# Designing a minibinder for a DUF4192 domain-containing protein

Target, a DUF4192 domain-containing protein: MDRLQFSAWQYVAEILPAEELPMLAAHALVDGRDSPALRELAGLPRRSDPAEARELYVLALCELGMPLPDEETAGRCLLVRLAFGLVHGELSPQDVGNGLSMTVTARTREETRFLSVAADYSEWLGPDELPGWEKELRTAAHSLAAATDLGPSIGVPCGRSD

Starting binder: SLMEQIRELAEAVVEAKGDEEKREALYNKLARKATKLKIELAGDEEALEKLLKELAEIRERIARHQ

Folding the sequences together gives this model.
């Protein structure tokens, strides 16, 4: 999973706080990504000027040849990441229901089904309703993951699972 | 109404500045309700366009008050 690619989707979706950018850059350096702006960003204190951190972040992506996606692409990739996280046991069903942003979006039938089920989450779901919702969510997630593995990806970070 | 709940949640997110956990929880509820309304309106292009415009304004307001 490419840390900077995921962050680019979050940045476009306006859910990536500037105070997290220096540590994100430091982790990306450990992952083997390197550029002058990335090194400078990693050196900023956590309470740095948010505008400076954002400027360095965008410059670092540019230096690394990683263009920011458009909003629809970012939203679809974030949705697919939730589905893969659920399938791989990295996320609980509640994490998915609590992980939607206003930018998360769907284009295909499988994306729409998964998003619709995720949006039906409610803290009011009782013990008689929750297992049914969880089962439906996992079924939709598996269908979306399978459809994504079979076709060209729109910047999906998860390639081959092996 | 779902739209009225969305507007109330948007106000609550803005008013929760300084309480990150509360702000995040309210934002997640807002996102789920906005998604449900987008799906409900998928067959009504005029209503959907109006909704998307209002959601864009809400997103901008929330981002401005971070």
């Amino acid at each position: 999973m490419d840390r900077l690619q995921f962050s680019a989707w979050q940045y476009v979706a306006e859910i990536l706080p500037a105070e997290e950018l220096p540590m994100l850059a430091a982790h990306a350096l450990v992952d083997g990504r390197d550029s002058p702006a990335l090194r400078e960003l990693a050196g900023l204190p956590r309470r740095s000027d948010p505008a400076e951190a954002r400027e360095l972040y965008v410059l670092a992506l540019c230096e690394l040849g990683m263009p920011l996606p458009d909003e629809e692409t970012a939203g679809r990739c974030l949705l697919v990441r939730l589905a893969f996280g659920l399938v791989h046991g990295e996320l609980s069903p509640q994490d998915v229901g609590n992980g939607l942003s206003m930018t998360v979006t769907a284009r295909t039938r499988e994306e729409t089904r998964f998003l619709s089920v995720a949006a039906d989450y409610s803290e009011w779901l009782g013990p008689d309703e929750l297992p049914g919702w969880e089962k439906e969510l996992r079924t939709a997630a598996h269908s979306l993951a399978a459809a994504t593995d079979l076709g060209p990806s729109i910047g999906v970070p998860c390639g081959r699972s092996d | 109404s779902l739209m009225e709940q969305i507007r109330e949640l948007a106000e609550a997110v803005v008013e929760a500045k300084g309480d990150e956990e509360k702000r995040e929880a309210l934002y997640n509820k807002l996102a789920r309700k906005a998604t449900k309304l987008k799906i409900e309106l998928a067959g009504d292009e005029e209503a959907l366009e109006k909704l998307l415009k209002e959601l864009a304004e809400i997103r901008e307001r929330i981002a401005r008050h971070q």

All structures and outcomes here are computed, not measured, with each effect inferred by comparing predicted interfaces.

## Trial 1

Problem: Are the binder mutations Leu30→Val and Lys36→Ala likely to strengthen binding?

Solution: No, they probably weaken it greatly. In the binder's second helix, Leu30 packs against target Met102 and Lys36 against target Ala119. With both shortened, no reliable pose emerges, perhaps because they no longer reach those partners. The starting design stays.

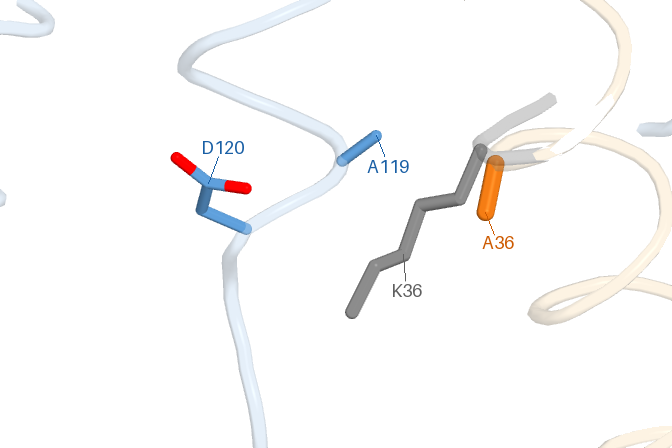
Lys36→Ala beside target Ala119 and Asp120, with the old side chain gray, the new one orange and target residues blue. The close-ups each come from a single predicted structure, whose polar contacts are dashed; the text goes by what most predictions agree on, which may be fewer bonds.

## Trial 2

Problem: Do Leu26→Phe and Ile58→Leu strengthen the binder's predicted hold on the target?

Solution: Yes, predicted binding strengthens. Position 26, in the second helix, has no lasting target contact with either side chain. In the third helix, Ile58 rests against target Met102, whereas Leu58 only grazes it. These contacts do not explain the gain. Both mutations are carried forward.

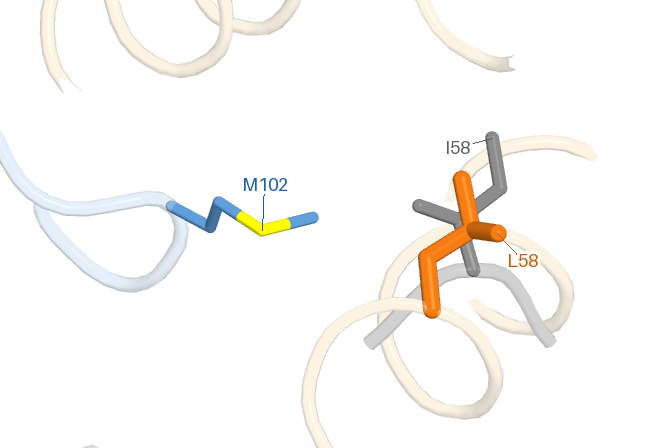
Ile58→Leu beside target Met102.

## Trial 3

Problem: Would the Thr35→Val, Arg59→Met variant be a stronger or weaker candidate than the best design so far?

Solution: Much weaker, it seems, with no dependable pose. Thr35, in the second helix, packs against target Leu115 and Ala119. Arg59, in the third, forms salt bridges with target Glu14 and Glu71 and leans on Met102. Valine preserves threonine's shape, but methionine cannot pair with acids, making the lost charge the likelier cause. Neither mutation is kept.

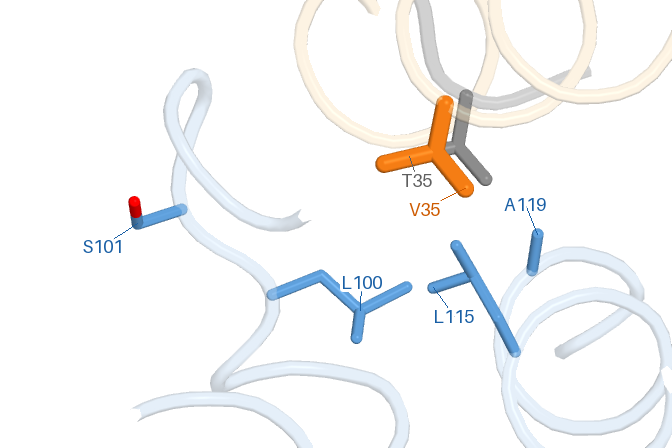
Thr35→Val with target Leu100, Ser101, Leu115 and Ala119.

## Trial 4

Problem: What is the verdict on Ala63→Glu with Gln66→Lys: tighter, looser or the same?

Solution: Much looser, by prediction. Position 63, late in the third helix, makes no persistent target contact either way. At the binder's tip, Gln66 brushes target Pro17, while Lys66 brushes target Arg54. Neighboring positive charges may be unfavorable, but such faint contacts hardly explain so large a loss. Both mutations are dropped.

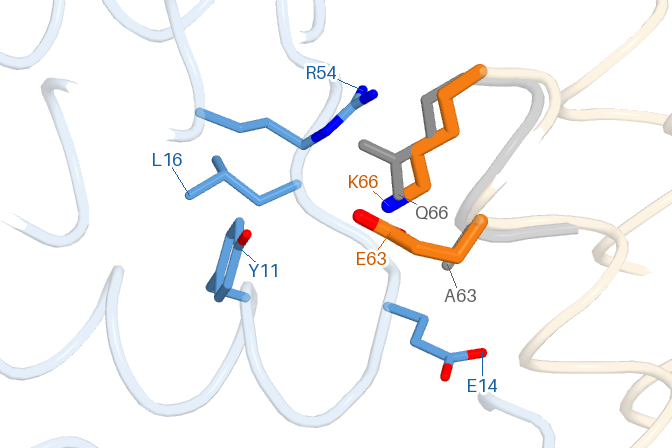
Gln66→Lys and Ala63→Glu with target Tyr11, Glu14, Leu16 and Arg54, the old binder laid onto the new pose.

## Trial 5

Problem: If Arg32→Trp and Lys36→Phe were made, would you expect a stronger or weaker binder?

Solution: Far weaker, in the prediction. From the second helix, Arg32 hydrogen-bonds to target Asn98 and the backbone of Gly97 and Tyr121, packs against Ala119 and Tyr121, and forms a salt bridge with Glu123. Binder Lys36 also rests on target Ala119. The variant has no convincing pose, plausibly because rigid, uncharged rings cannot reproduce this polar network. It is set aside.

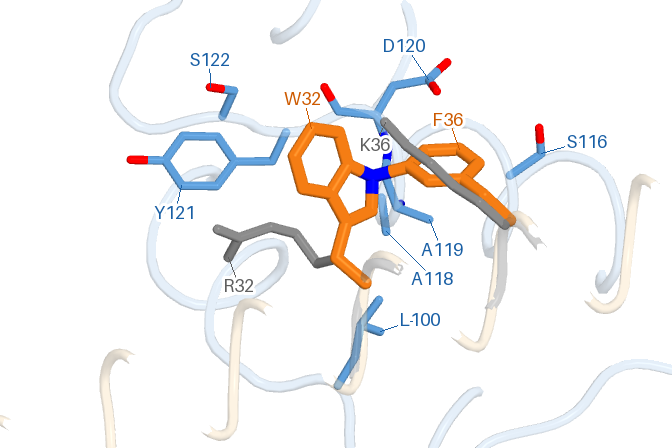
Arg32→Trp and Lys36→Phe near target Leu100 and Ala118 through Ser122, the variant laid onto the earlier design's pose.

## Trial 6

Problem: Are Lys36→Arg and Glu60→Ala likely to strengthen binding?

Solution: No, they probably weaken it sharply. Position 36 trades packing against target Ala119 for a salt bridge with target Asp120. Position 60, in the third helix, has no regular target contact before or after. The contacts leave the loss unexplained, but show that a new salt bridge does not guarantee improvement. Neither mutation is retained.

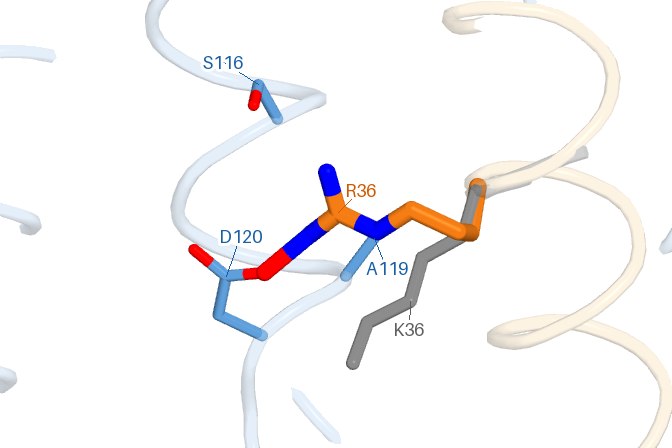
Lys36→Arg with target Ser116, Ala119 and Asp120.

## Trial 7

Problem: Do Arg32→Leu and Leu55→Met strengthen the binder's modelled grip?

Solution: No, modelled binding gets much weaker, and the binder's placement becomes uncertain. Leucine's side chain offers neither Arg32's hydrogen bonds nor its charge for target Glu123. That is a plausible cause, though replacing third-helix Leu55, which packs against target Met102, may contribute. The best design so far stands.

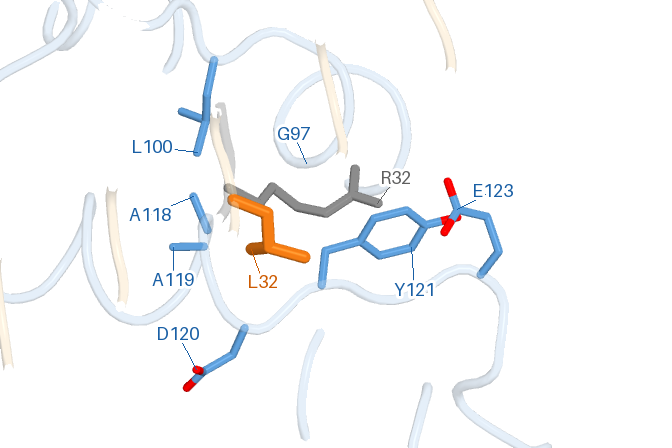
Arg32→Leu near target Gly97, Leu100, Ala119, Tyr121 and Glu123, the variant laid onto the earlier design's pose.

## Trial 8

Problem: Would the Arg32→Tyr, Lys38→Asp variant be a stronger or weaker candidate?

Solution: Far weaker, it seems, with no trustworthy pose. Lys38, in the second helix, hydrogen-bonds to the backbone of target Met102 and Val104. Aspartate is short and negative, a poor partner for backbone carbonyl oxygens, while tyrosine lacks Arg32's charge and branching hydrogen-bond donors. Either change could be responsible, and both are discarded.

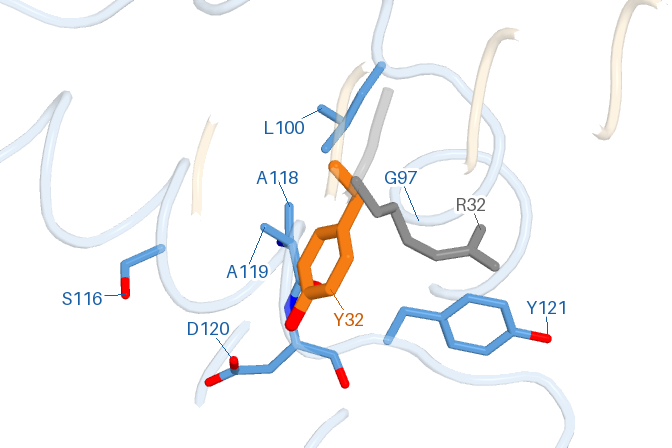
Arg32→Tyr near target Gly97, Leu100, Ala119 and Tyr121, the variant laid onto the earlier design's pose.

## Trial 9

Problem: What is the verdict on Glu24→Lys with Thr35→Val: tighter, looser or the same?

Solution: Tighter, by prediction. Position 24, in the second helix, has no sustained target contact either way. Val35 packs against target Leu115 and Ala119 as threonine did, and a methyl in place of a hydroxyl may suit these nonpolar partners. Lys24 could also complement the target's acidic surface from a distance, so neither earns sole credit. Valine's acceptance here points to Arg59→Met as the trouble in trial 3. Both mutations are carried forward.

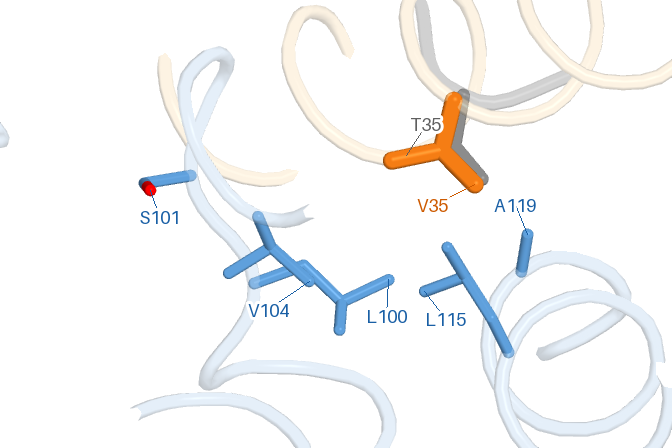
Thr35→Val with target Leu100, Ser101, Val104, Leu115 and Ala119.

## Trial 10

Problem: If Leu55→Tyr and Glu60→Tyr were made, would you expect a stronger or weaker binder?

Solution: Much weaker, in the prediction. Leu55 now only skims target Met102, whereas Tyr55 packs against it, as does binder Ala34 in this variant. Position 60 still has no stable target contact. Binder Tyr27, however, loses its packing against target Ser101, so the added bulk may shift the fit around that loop. Neither mutation is kept.

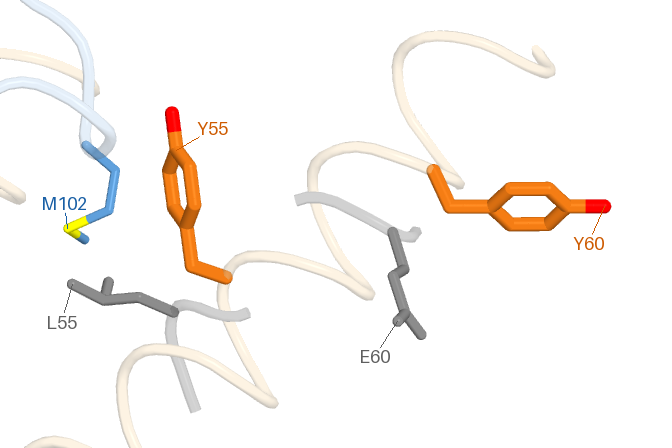
Leu55→Tyr and Glu60→Tyr with target Met102.

## Trial 11

Problem: Are Asp19→Asn and Lys29→Met likely to strengthen binding?

Solution: Yes, likely. Position 19, in a binder loop, makes no consistent target contact in either form. In the second helix, Lys29 only just reaches target Glu123, while Met29 packs against it. Methionine may fit along the glutamate's carbon chain, and Asn19 removes a negative charge near an acidic target, but their contributions cannot be separated. Both are carried forward.

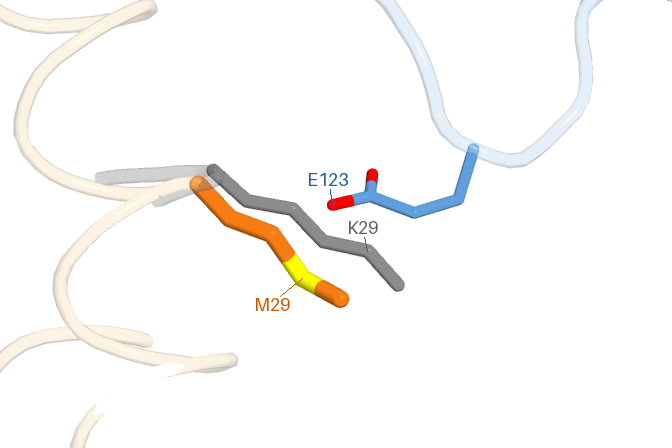
Lys29→Met beside target Glu123.

## Trial 12

Problem: Do Glu20→Arg and Arg59→Asn strengthen the binder's predicted hold?

Solution: No, predicted binding gets weaker. At the start of the second helix, Glu20 lies near the like-charged target Glu19, and Arg20 packs against that residue instead. Asn59 still touches target Met102 and hydrogen-bonds to Glu14, but loses arginine's salt bridges with Glu14 and Glu71 and its packing against Thr103. These losses probably outweigh any relief of repulsion. The pair is dropped.

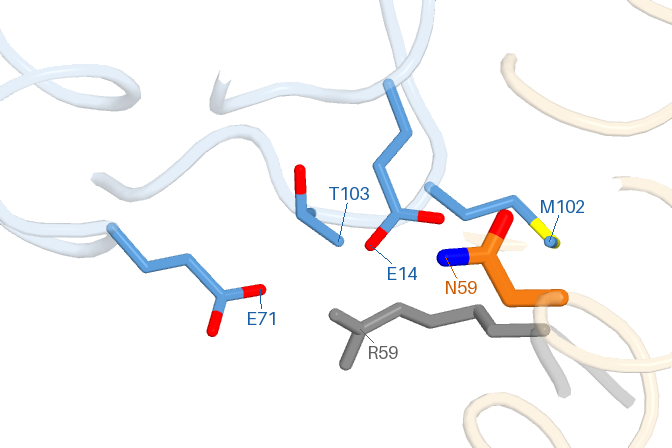
Arg59→Asn with target Glu14, Glu71, Met102 and Thr103.

## Trial 13

Problem: Would the Tyr27→Trp, Asn28→Leu variant be a stronger or weaker candidate?

Solution: Much weaker, it seems. Tyr27, in the second helix, packs against target Ile15, Ser101 and Met102 and hydrogen-bonds to Met102's backbone. Tryptophan keeps only the Met102 packing, while Leu28 contacts target Asn98 as asparagine did. Binder Ala34 gains contact with target Met102, but binder Ala31 leaves target Leu100, and binder Arg32 and Gln66 lose hydrogen bonds to the target's Tyr121 backbone and Arg54, respectively. The larger ring may unseat the binder. Neither mutation is retained.

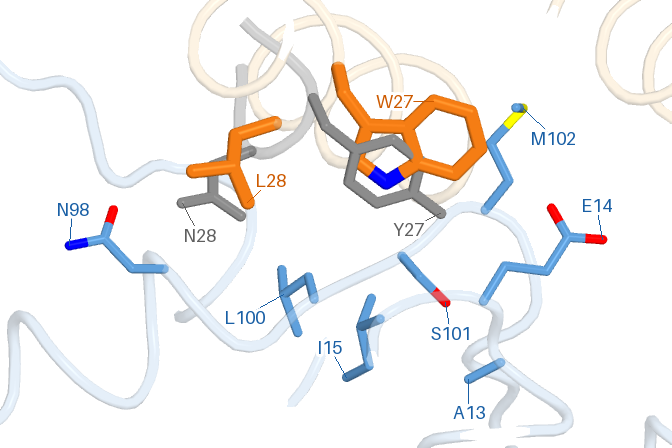
Tyr27→Trp and Asn28→Leu with target Ile15, Asn98, Leu100, Ser101 and Met102.

## Trial 14

Problem: What is the verdict on Val35→Thr with Lys38→Ile: tighter, looser or the same?

Solution: Far looser, by prediction, with no reliable pose. Threonine has already packed against target Leu115 and Ala119 in earlier designs, so suspicion falls mainly on Ile38. Its side chain cannot make lysine's hydrogen bonds to the backbone of target Met102 and Val104. The best design so far stands.

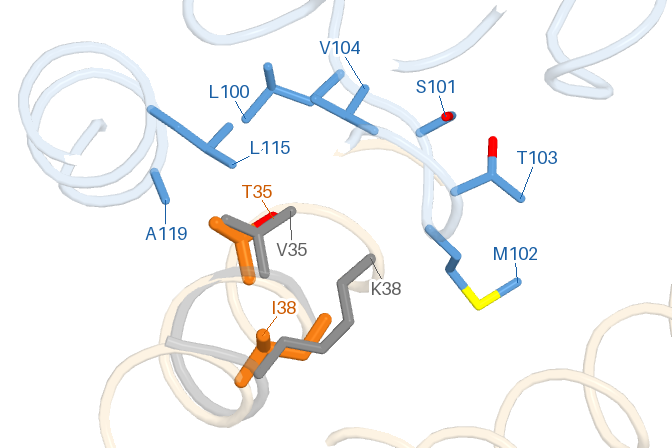
Val35→Thr and Lys38→Ile near target Leu100 through Val104, Leu115 and Ala119, the variant laid onto the earlier design's pose.

## Trial 15

Problem: If Arg32→Lys and Ile39→Met were made, would you expect a stronger or weaker binder?

Solution: Much weaker, in the prediction. Met39, in the second helix, preserves isoleucine's packing against target Leu115 and Ser116. Lys32 keeps the contacts with target Gly97 and Tyr121 but loses Asn98, Ala119 and Glu123, suggesting that charge alone cannot replace arginine's broad, forked tip. Binder Arg59 gains a hydrogen bond to target Thr103, while binder Lys36 stops packing against target Asp120 and binder Gln66 loses its bond to target Arg54. Both mutations are discarded.

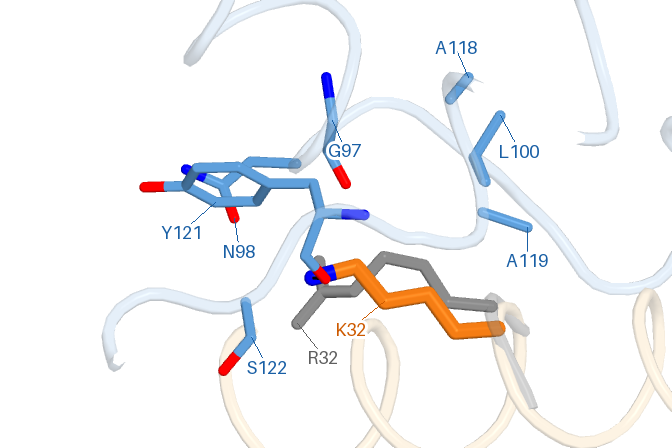
Arg32→Lys with target Gly97, Asn98, Ala119 and Tyr121.

## Trial 16

Problem: Are Ala34→Ile and Arg59→Tyr likely to strengthen binding?

Solution: No, they probably weaken it greatly. In the second helix, Ile34 packs against target Met102, which alanine only grazed. Tyr59 also rests on Met102 but gives up target Glu14, Glu71 and Thr103. Binder Lys38 and Gln66 lose hydrogen bonds to the target's Val104 backbone and Arg54, respectively. Extra packing apparently cannot offset the missing polar contacts. Neither mutation is kept.

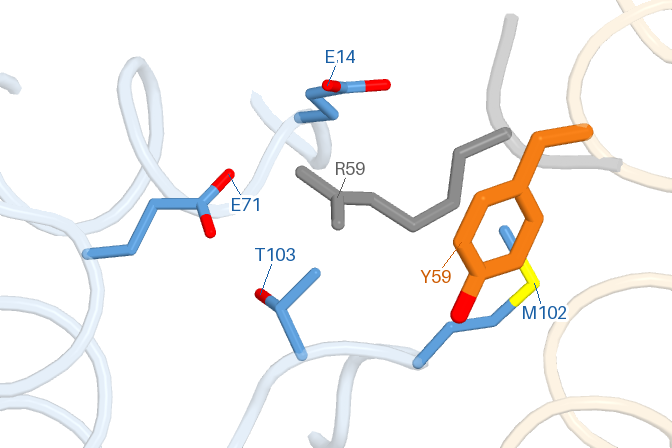
Arg59→Tyr with target Glu14, Glu71, Met102 and Thr103.

## What this target wants from a binder

The best design overall comes from trial 11 and carries Asp19→Asn, Glu24→Lys, Leu26→Phe, Lys29→Met, Thr35→Val and Ile58→Leu. Its interface is confidently modelled, and it is predicted to bind far better than the start.

Final binder: SLMEQIRELAEAVVEAKGNEEKRKAFYNMLARKAVKLKIELAGDEEALEKLLKELAELRERIARHQ

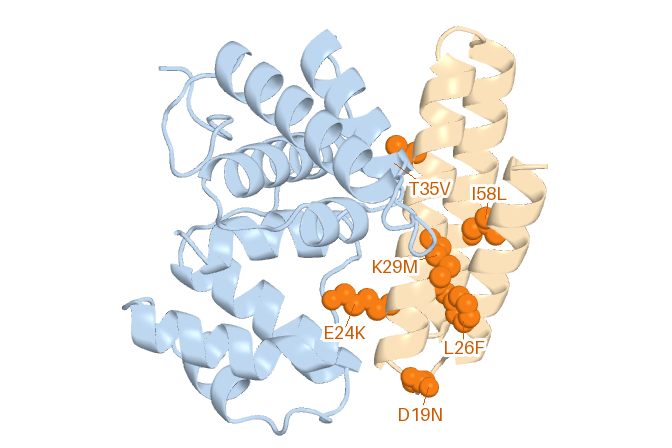
The final complex, with the target pale blue, the binder pale orange and side chains that differ from the start as orange spheres.

The predictions favor long, positive side chains at three binder positions: Arg32 for the target site around Gly97, Asn98, Tyr121 and Glu123; Lys38 for the backbone of target Met102 and Val104; and Arg59 for target Glu14 and Glu71. Every variant replacing one of these fares worse, though each also carries a second mutation. The same holds for Lys36, which ends up packing against target Ala119 and pairing with Asp120.

Around these, the predictions favor close-fitting packing: binder Tyr27, Leu30 and Ala31 on the target's Leu100–Met102 loop, Val35 and Ile39 on the target helix bearing Leu115, and Met29 against target Glu123. They argue against stripping charge from the polar anchors, adding bulk around target Met102, or trusting a new contact when established ones are lost.